Antibody mutations at an interface with Kbp

The target is Kbp, a potassium binding protein from Pseudomonadota. The site addressed here is made mostly of loops, with a few helical residues, and mixes charged and polar side chains with aromatic and aliphatic ones.

Target sequence: MGLFNFVKEAGEKLWDAVHGSDDQSKKLQEHINKLGLPGAENVNVKVEDGKAVVTGEGLSQELKEKILIAAGNVAGITAVDDQIKTTQSEPEARFYQVKKGDTLSAISKEMYGDANQYNKIFEANKPMLTSVDKIYPGQTLRIPQ

Starting antibody Fv: VH: QVQLQESGPGLVKPSETLSLTCTVSGFSISDYSWHWVRQAPGKGLEWLGVIYFIGITYYNTPFTSRLTISVDTSKNQFSLKLSSVTAADTAVYYCARDEDMTFDHWGQGTLVTVSS VL: EIVLTQSPDFQSVTPKEKVTITCRASQSIGSILHWYQQKPDQSPKLLIKHASTLASGIPSRFSGSGSGTDFTLTINSLEAEDAATYYCQQSLGYPFTFGQGTKLEIK

Structure prediction before any mutation:
């Protein structure tokens, strides 16, 4: 649990700067719900001053982490406050902020010492990633152990 | 079926701008990353650059000051502009789709000759 | 930048013989190396992806092997239509690079 930092300029564009906190919260909630992740219906999001507060109970660590990066990879979000209660203590994934010129294979080489494990990263970021080629600078990715 | 087709002038004068368009059919251009590759006559393949699906670009080092890759989603097209051309830029220019970090589909290529 | 060096530059070969082409990377690239075939006046065609996986529609006489820095493309029992130039390419990271090419001709 804790506060996670995200790149403000990077991610899905769900609103413009004139939308209020209530509208931003609704759009972020719709975005999370559209992912079709089992148990995401039990998660509530609120947005204030570029911070998304995410609450929920009974989630696995993996589901929690996917929801956190889905909320954080939204343009205008600089932080995600994780208030999700998981059912058991599980190992946390690492998180990686994509840099200009990165591919998933380069990230795999950096994070695992083995460029061939890039599909492991891809699978860990479904359904937000739809192909191995759809990463972008400033995006945060989940790096499973 | 995915098809890529390069189009543009086959002759460009030195110091002018080479401009090519790749028209994509069979997929939305926003779903993939797209590349330009060229081949000088009798020479090997040279990677020029990529446009990420969200419009961000990365160019090969020798071309960073001269190359612009852009996308027009309404026409399902992406384009190459190479400024200040010389005879060394005479080549067949290919567009290519990136799939699983490979070039699985290529255009047929278009020869661009730089000559006065 | 990752440099790929192919060997040989040129090879004249007899049909039905085994052909081996090598590609060496200037640094370790795991298995993130691909092979393309280019016939005269044609676009490149993907043959082998990720060092050893045959691309769709490619005959089984083609195979690839290697990891790290040393890679091999093998044509078992060469056919006349295999006369072409062959390129290796890495996609570990940008910029993507190609080997200089290996031209195969039929004796």
């Amino acid at each position: 649990m804790g506060l996670f930092n995200f790149v403000k300029e990077a991610g899905e564009k769900l609103w413009d700067a004139v939308h209020g906190s209530d509208d931003q919260s609704k759009k972020l909630q719709e975005h999370i719900n559209k992912l079709g992740l089992p148990g995401a219906e039990n998660v509530n999001v609120k947005v204030e001053d570029g911070k998304a507060v995410v609450t929920g109970e009974g989630l696995s660590q993996e589901l929690k982490e996917k929801i956190l990066i889905a909320a954080g990879n939204v343009a205008g979000i600089t932080a995600v406050d994780d208030q999700i209660k998981t059912t058991q203590s599980e190992p946390e994934a690492r998180f990686y902020q994509v840099k200009k010129g990165d591919t998933l294979s380069a990230i795999s080489k950096e994070m695992y010492g083995d460029a061939n494990q890039y599909n492991k990263i891809f699978e860990a970021n479904k359904p937000m990633l739809t192909s191995v080629d759809k990463i972008y600078p400033g995006q945060t990715l989940r790096i499973p152990q | 079926q995915v098809q890529l087709q390069e189009s543009g002038p086959g002759l460009v004068k030195p110091s002018e701008t080479l401009s090519l368009t790749c028209t994509v059919s069979g997929f939305s251009i926003s779903d993939y990353s797209w590349h330009w590759v060229r081949q000088a006559p009798g020479k090997g393949l040279e990677w020029l650059g990529v446009i990420y699906f969200i419009g961000i670009t990365y160019y090969n080092t020798p071309f960073t000051s001269r190359l612009t890759i852009s996308v027009d989603t309404s026409k399902n097209q992406f384009s190459l502009k190479l400024s200040s051309v010389t005879a060394a830029d005479t080549a067949v220019y290919y567009c290519a789709r990136d799939e699983d970090m490979t070039f699985d589909h290529w255009g047929q290529g278009t020869l661009v000759t730089v000559s006065s | 930048e990752i440099v790929l060096t192919q060997s040989p530059d040129f090879q004249s070969v007899t049909p039905k013989e085994k052909v081996t082409i090598t590609c060496r990377a200037s640094q370790s690239i795991g298995s993130i190396l691909h092979w393309y075939q280019q016939k005269p006046d044609q676009s490149p065609k993907l043959l082998i992806k990720h060092a050893s996986t045959l691309a769709s529609g490619i005959p089984s006489r083609f195979s690839g092997s290697g990891s790290g820095t040393d890679f091999t493309l093998t044509i078992n029992s060469l056919e006349a239509e295999d006369a072409a130039t062959y390129y290796c390419q890495q996609s570990l990271g940008y910029p993507f690079t190609f080997g200089q090419g290996t031209k195969l001709e039929i004796k």

Binder residues are labelled HC for the heavy chain or LC for the light chain, and unlabelled residues belong to Kbp. Numbering runs sequentially along each chain and follows no antibody scheme. All structures and binding changes here come from a computed assessment of each variant's interface, not from measurement. Each mutant is made from the running best, which at first is the starting design.

What does HC D31I + LC L92D do to the starting design?

Prediction: The pair is predicted to impair binding greatly, and the starting design stays. HC Asp31, in CDR-H1, forms a salt bridge with Lys134. LC Leu92, in CDR-L3, rests against Ser105 and Lys109 while its backbone hydrogen bonds to Thr103, Ser105 and Ala106. The mutant cannot be placed reliably on Kbp, so its contacts are unknown. A carboxylate may be a poor substitute for the packed leucine, but the two mutations cannot be judged separately.

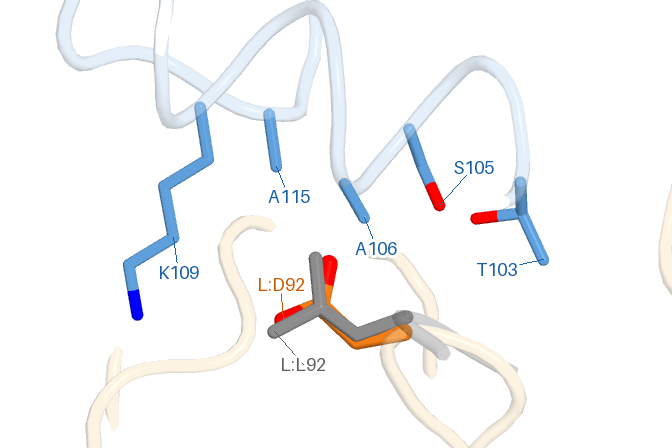
LC L92D is overlaid on the earlier design's pose near Thr103, Ser105, Ala106 and Lys109, with the old side chain gray, the new one orange and target residues blue. The close-ups each come from a single predicted structure, whose polar contacts are dashed; the description keeps to bonds found in a majority of the models.

How does HC T57P, in CDR-H2, fare?

Prediction: This mutant is a far better predicted binder and becomes the running best. HC Thr57 only grazes Lys100, and the proline has no consistent contact with Kbp, although nearby HC Phe53 gains packing against Ile135. Direct contacts hardly explain so large a change. Proline restricts the backbone and may hold the loop in a shape that suits the target.

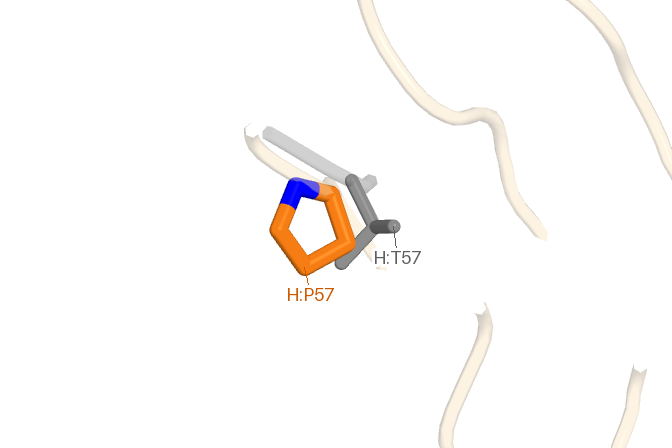
HC T57P is shown with no target residue close enough to draw.

What follows from adding a hydroxyl with HC F53Y?

Prediction: Binding is predicted to stay about the same, and the mutation is not kept. HC Phe53 lies against Lys134, Ile135 and Tyr136. Tyrosine loses the Ile135 contact but retains the others, suggesting that the shared ring does most of the work.

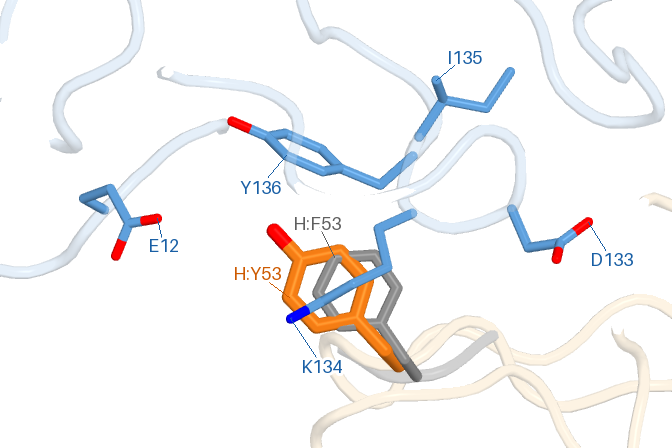
HC F53Y is shown beside Lys134, Ile135 and Tyr136.

What about the combination HC F53Y + LC S31Q?

Prediction: It is computed to be roughly neutral, leaving the running best unchanged. The tyrosine again meets Lys134 and Tyr136. In CDR-L1, LC Ser31 hydrogen bonds to Asn116 through both backbone and side chain. Glutamine keeps the backbone bond and replaces the other with packing, apparently an even trade.

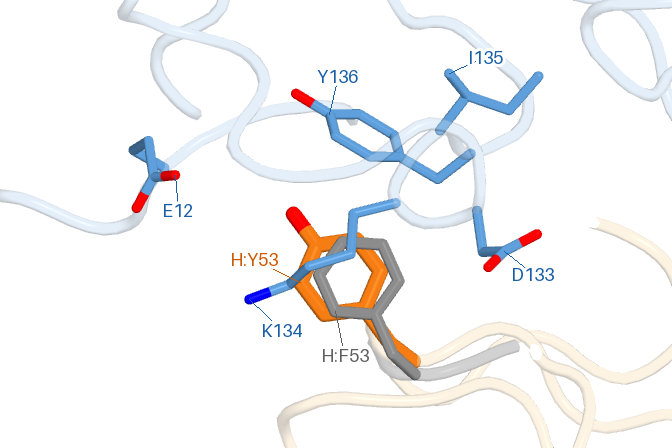
The HC F53Y mutation of this pair appears with Asp133, Lys134, Ile135 and Tyr136.

How does LC F96Y, in CDR-L3, compare?

Prediction: It is a comparable predicted binder and is not carried forward. LC Phe96 packs against Thr103, whereas tyrosine only brushes it. Loosening this contact seems to cost little.

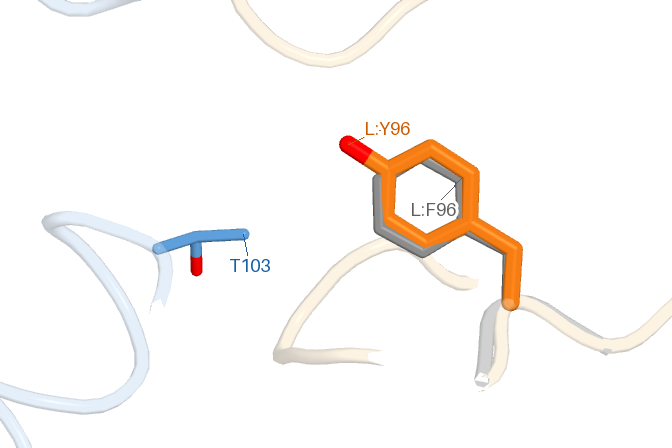
LC F96Y is shown next to Thr103.

What happens when LC S28Y puts a ring into CDR-L1?

Prediction: Predicted binding hardly changes, so serine stays. The backbone of LC Ser28 hydrogen bonds to Lys109. Tyrosine instead lies against that lysine and hydrogen bonds to the backbone of Ala115, and these new contacts may simply offset the lost one.

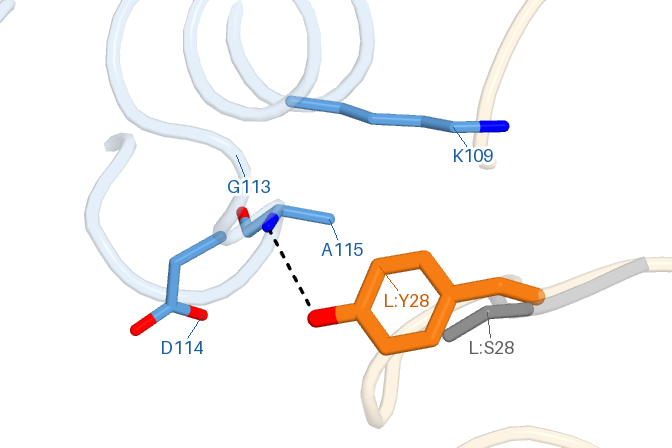
LC S28Y is shown with Lys109, Gly113, Asp114 and Ala115.

What is the effect of HC Y52D + HC M101G?

Prediction: The pair is computed to be highly unfavorable and is set aside. In the running best, HC Tyr52 of CDR-H2 hydrogen bonds to the backbones of Kbp's Gly101 and Asp102 and packs against Ile135, Tyr136 and Pro137. HC Met101 of CDR-H3 touches Ser105 and Tyr118, with a backbone hydrogen bond to Asp133. No dependable bound structure emerges for the mutant. A short, charged aspartate probably cannot span two target loops as tyrosine does, though this mutant does not isolate that change.

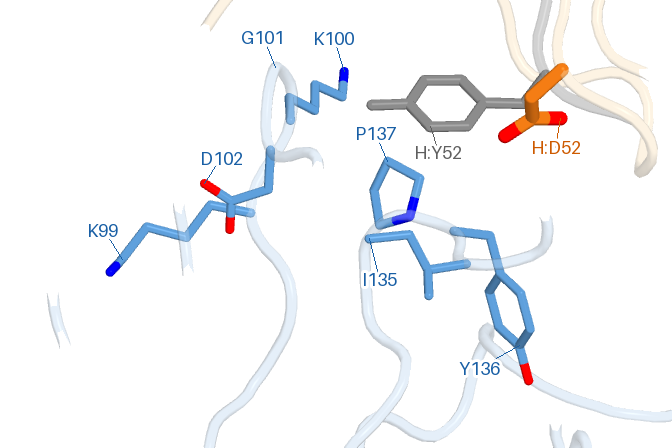
HC Y52D is overlaid on the earlier design's pose among Kbp's Gly101, Asp102, Ile135, Tyr136 and Pro137.

How does HC D98L, in CDR-H3, affect the interface?

Prediction: It is predicted to improve binding, and it joins HC T57P in the running best. HC Asp98 sits close to Asp133, one negative charge facing another. Leucine packs against Asp133 instead, so relief of repulsion is a likely reason. HC Met101 also gains contact with Leu104. The gain comes despite losing the salt bridge from HC Asp31 to Lys134, along with the packing of HC Phe53 on Ile135 and of HC Asp100 on Val132.

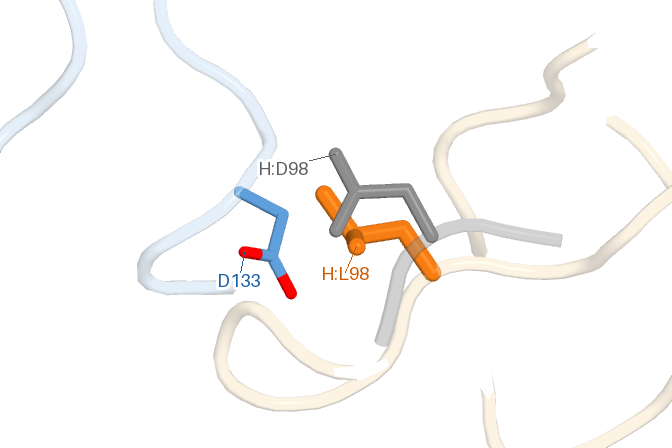
HC D98L is shown beside Asp133.

Where does HC S33N + HC M101G stand?

Prediction: This mutant is a better predicted binder, and both mutations enter the running best. HC Ser33, in CDR-H1, scarcely reaches Asp133, while asparagine hydrogen bonds to its backbone. HC Gly101 gives up methionine's packing on Leu104, Ser105 and Tyr118 but keeps the backbone bond to Asp133. HC Phe53 regains Ile135, and HC Asp100 settles against Tyr118 and Val132. Hydrogen bonds are lost from HC Tyr52 to Kbp's Gly101 and from the backbones of LC Ser91 and LC Leu92 to Ser105.

Neither mutation can take the credit alone. Since glycine is tolerated here, however, HC Y52D is the likelier cause of the earlier pair's decline.

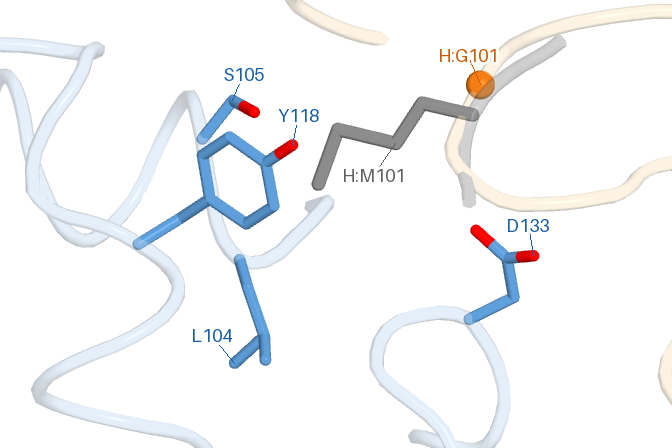
HC M101G is shown with Leu104, Ser105, Tyr118 and Asp133.

What does a positive charge near Asp133 do in HC N33K?

Prediction: The mutation is computed to be unfavorable, so asparagine stays. Lysine preserves the hydrogen bond to the Asp133 backbone and adds packing there, but forms no salt bridge, and HC Phe53 loses Ile135. The longer side chain may disturb its neighbors without gaining a charge partner.

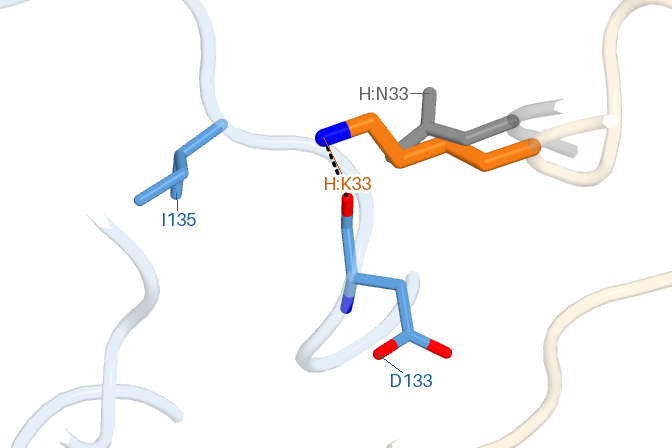
HC N33K is shown near Asp133 and Ile135.

How does the design respond to LC I32Y + LC S91K?

Prediction: It becomes a much poorer predicted binder, and neither mutation is kept. LC Ile32, in CDR-L1, fits against Ser105, Ala115 and Tyr118. Tyrosine retains these contacts and adds hydrogen bonds to Asn116 and the Ala115 backbone. LC Lys91, in CDR-L3, only skims the target, as serine does. Elsewhere LC Tyr94 gains packing on Thr103, but HC Asp100 loses both its hydrogen bond and its packing with Tyr118, and HC Ser30 loses a backbone bond to Lys134. The combined bulk may displace the heavy chain's contacts, and the lysine's charge appears to go unpaired.

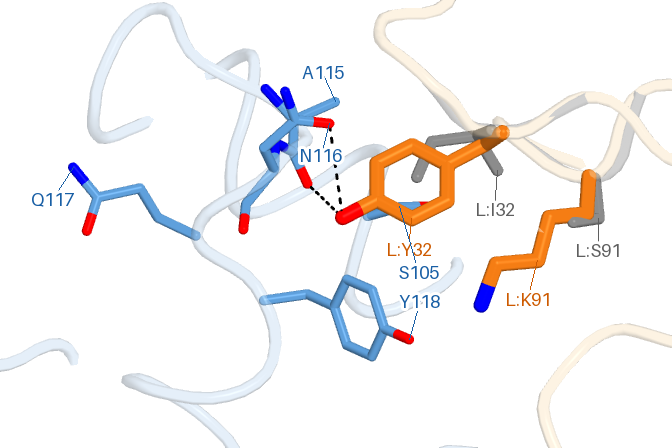
LC I32Y + LC S91K is shown with Ser105, Ala115, Asn116 and Tyr118.

What comes of LC S31N?

Prediction: It is predicted to leave binding essentially unchanged and is not adopted. Like glutamine, asparagine keeps the backbone hydrogen bond to Asn116 and exchanges serine's side-chain bond for packing.

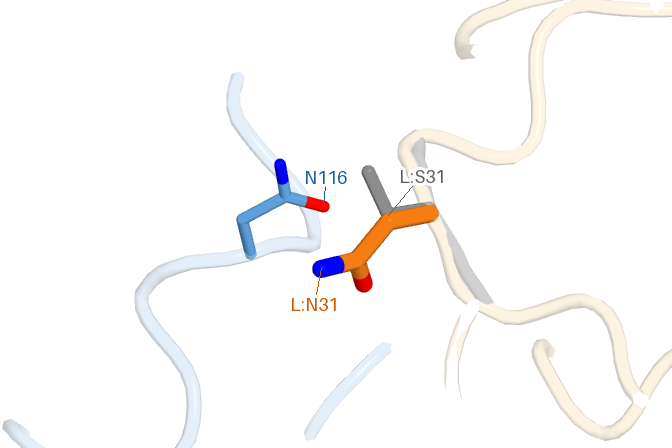
LC S31N is shown beside Asn116.

And what of a nonpolar side chain there, in LC S31L?

Prediction: This too is computed to be about neutral, and serine remains. Leucine keeps the backbone bond and leans on Asn116. With polar and nonpolar replacements behaving alike, serine's side-chain hydrogen bond seems dispensable.

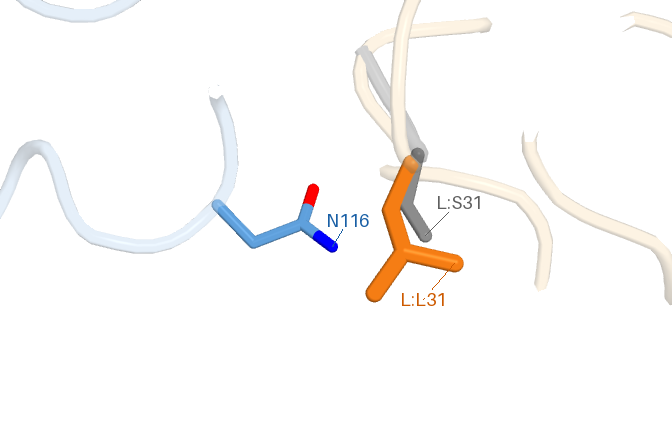
LC S31L is shown next to Asn116.

What results from replacing two aspartates in HC D31Q + HC D100K?

Prediction: The pair is predicted to impair binding, so the running best stands. HC residue 31 has only a glancing contact with Lys134 either way. In CDR-H3, HC Lys100 keeps the Val132 packing and the backbone bond to Asp133, but loses aspartate's hydrogen bond and packing with Tyr118. HC Ser30 also loses its bond to Lys134. A new hydrogen bond from LC Gln27 to Lys109 and the parting of HC Glu99 from the like-charged Asp133 do not compensate. The lost contacts may contribute, but neither mutation is tested alone.

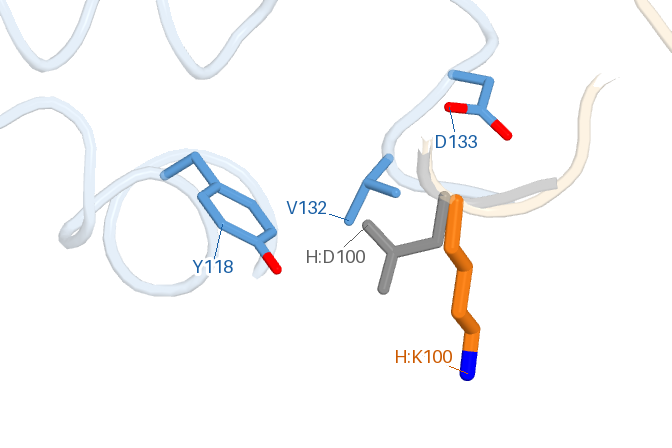
HC D100K is shown with Tyr118, Val132 and Asp133.

What happens when HC G101F replaces glycine with an aromatic residue?

Prediction: The mutant is a similar predicted binder, and glycine is retained. Phenylalanine keeps the backbone bond to Asp133 and packs against Ser105, Tyr118 and Val132. LC Ser91 and LC Leu92 recover their backbone bonds to Ser105, and LC Leu92 touches Lys109. In exchange, HC Asp100 loses its Tyr118 contacts and HC Ser30 its bond to Lys134. The same losses accompany two poorer mutants above, so the new contacts may make up for them here.

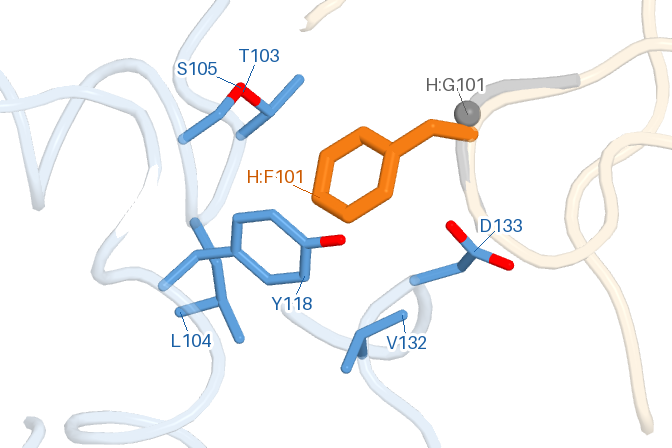
HC G101F is shown among Ser105, Tyr118, Val132 and Asp133.

The best design overall carries HC S33N + HC T57P + HC D98L + HC M101G, with the light chain unchanged. It is a far better predicted binder than the start, and its interface is modelled with confidence.

Final sequence: VH: QVQLQESGPGLVKPSETLSLTCTVSGFSISDYNWHWVRQAPGKGLEWLGVIYFIGIPYYNTPFTSRLTISVDTSKNQFSLKLSSVTAADTAVYYCARLEDGTFDHWGQGTLVTVSS VL: EIVLTQSPDFQSVTPKEKVTITCRASQSIGSILHWYQQKPDQSPKLLIKHASTLASGIPSRFSGSGSGTDFTLTINSLEAEDAATYYCQQSLGYPFTFGQGTKLEIK

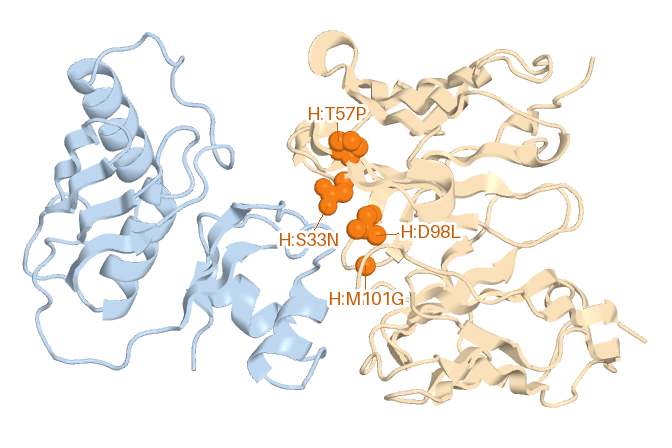
The whole final complex is shown with Kbp pale blue, the binder pale orange and the side chains that differ from the start as orange spheres.

Against Kbp, the predictions favor aromatic and nonpolar side chains along the stretch from Lys134 to Pro137, supplied by HC Tyr52, phenylalanine or tyrosine at HC 53, and HC Ile54, with proline at HC 57 in the same loop. Around Asp133 they favor uncharged choices: leucine at HC 98, and asparagine at HC 33 together with glycine or phenylalanine at HC 101, whose backbone bond persists with each side chain tried. HC Asp100 and LC His50 hydrogen bond to Tyr118, while the aliphatic LC Ile32 and LC Leu92 cover the surface around Ser105.

LC positions 28, 31 and 96 accept the replacements tried with no clear predicted gain. The predictions disfavor aspartate at HC 98 and lysine at HC 33. They also argue for caution with charges at HC 52 or LC 92, a charge reversal at HC 100, and added bulk at LC 32 and LC 91, although that evidence comes only from paired mutations.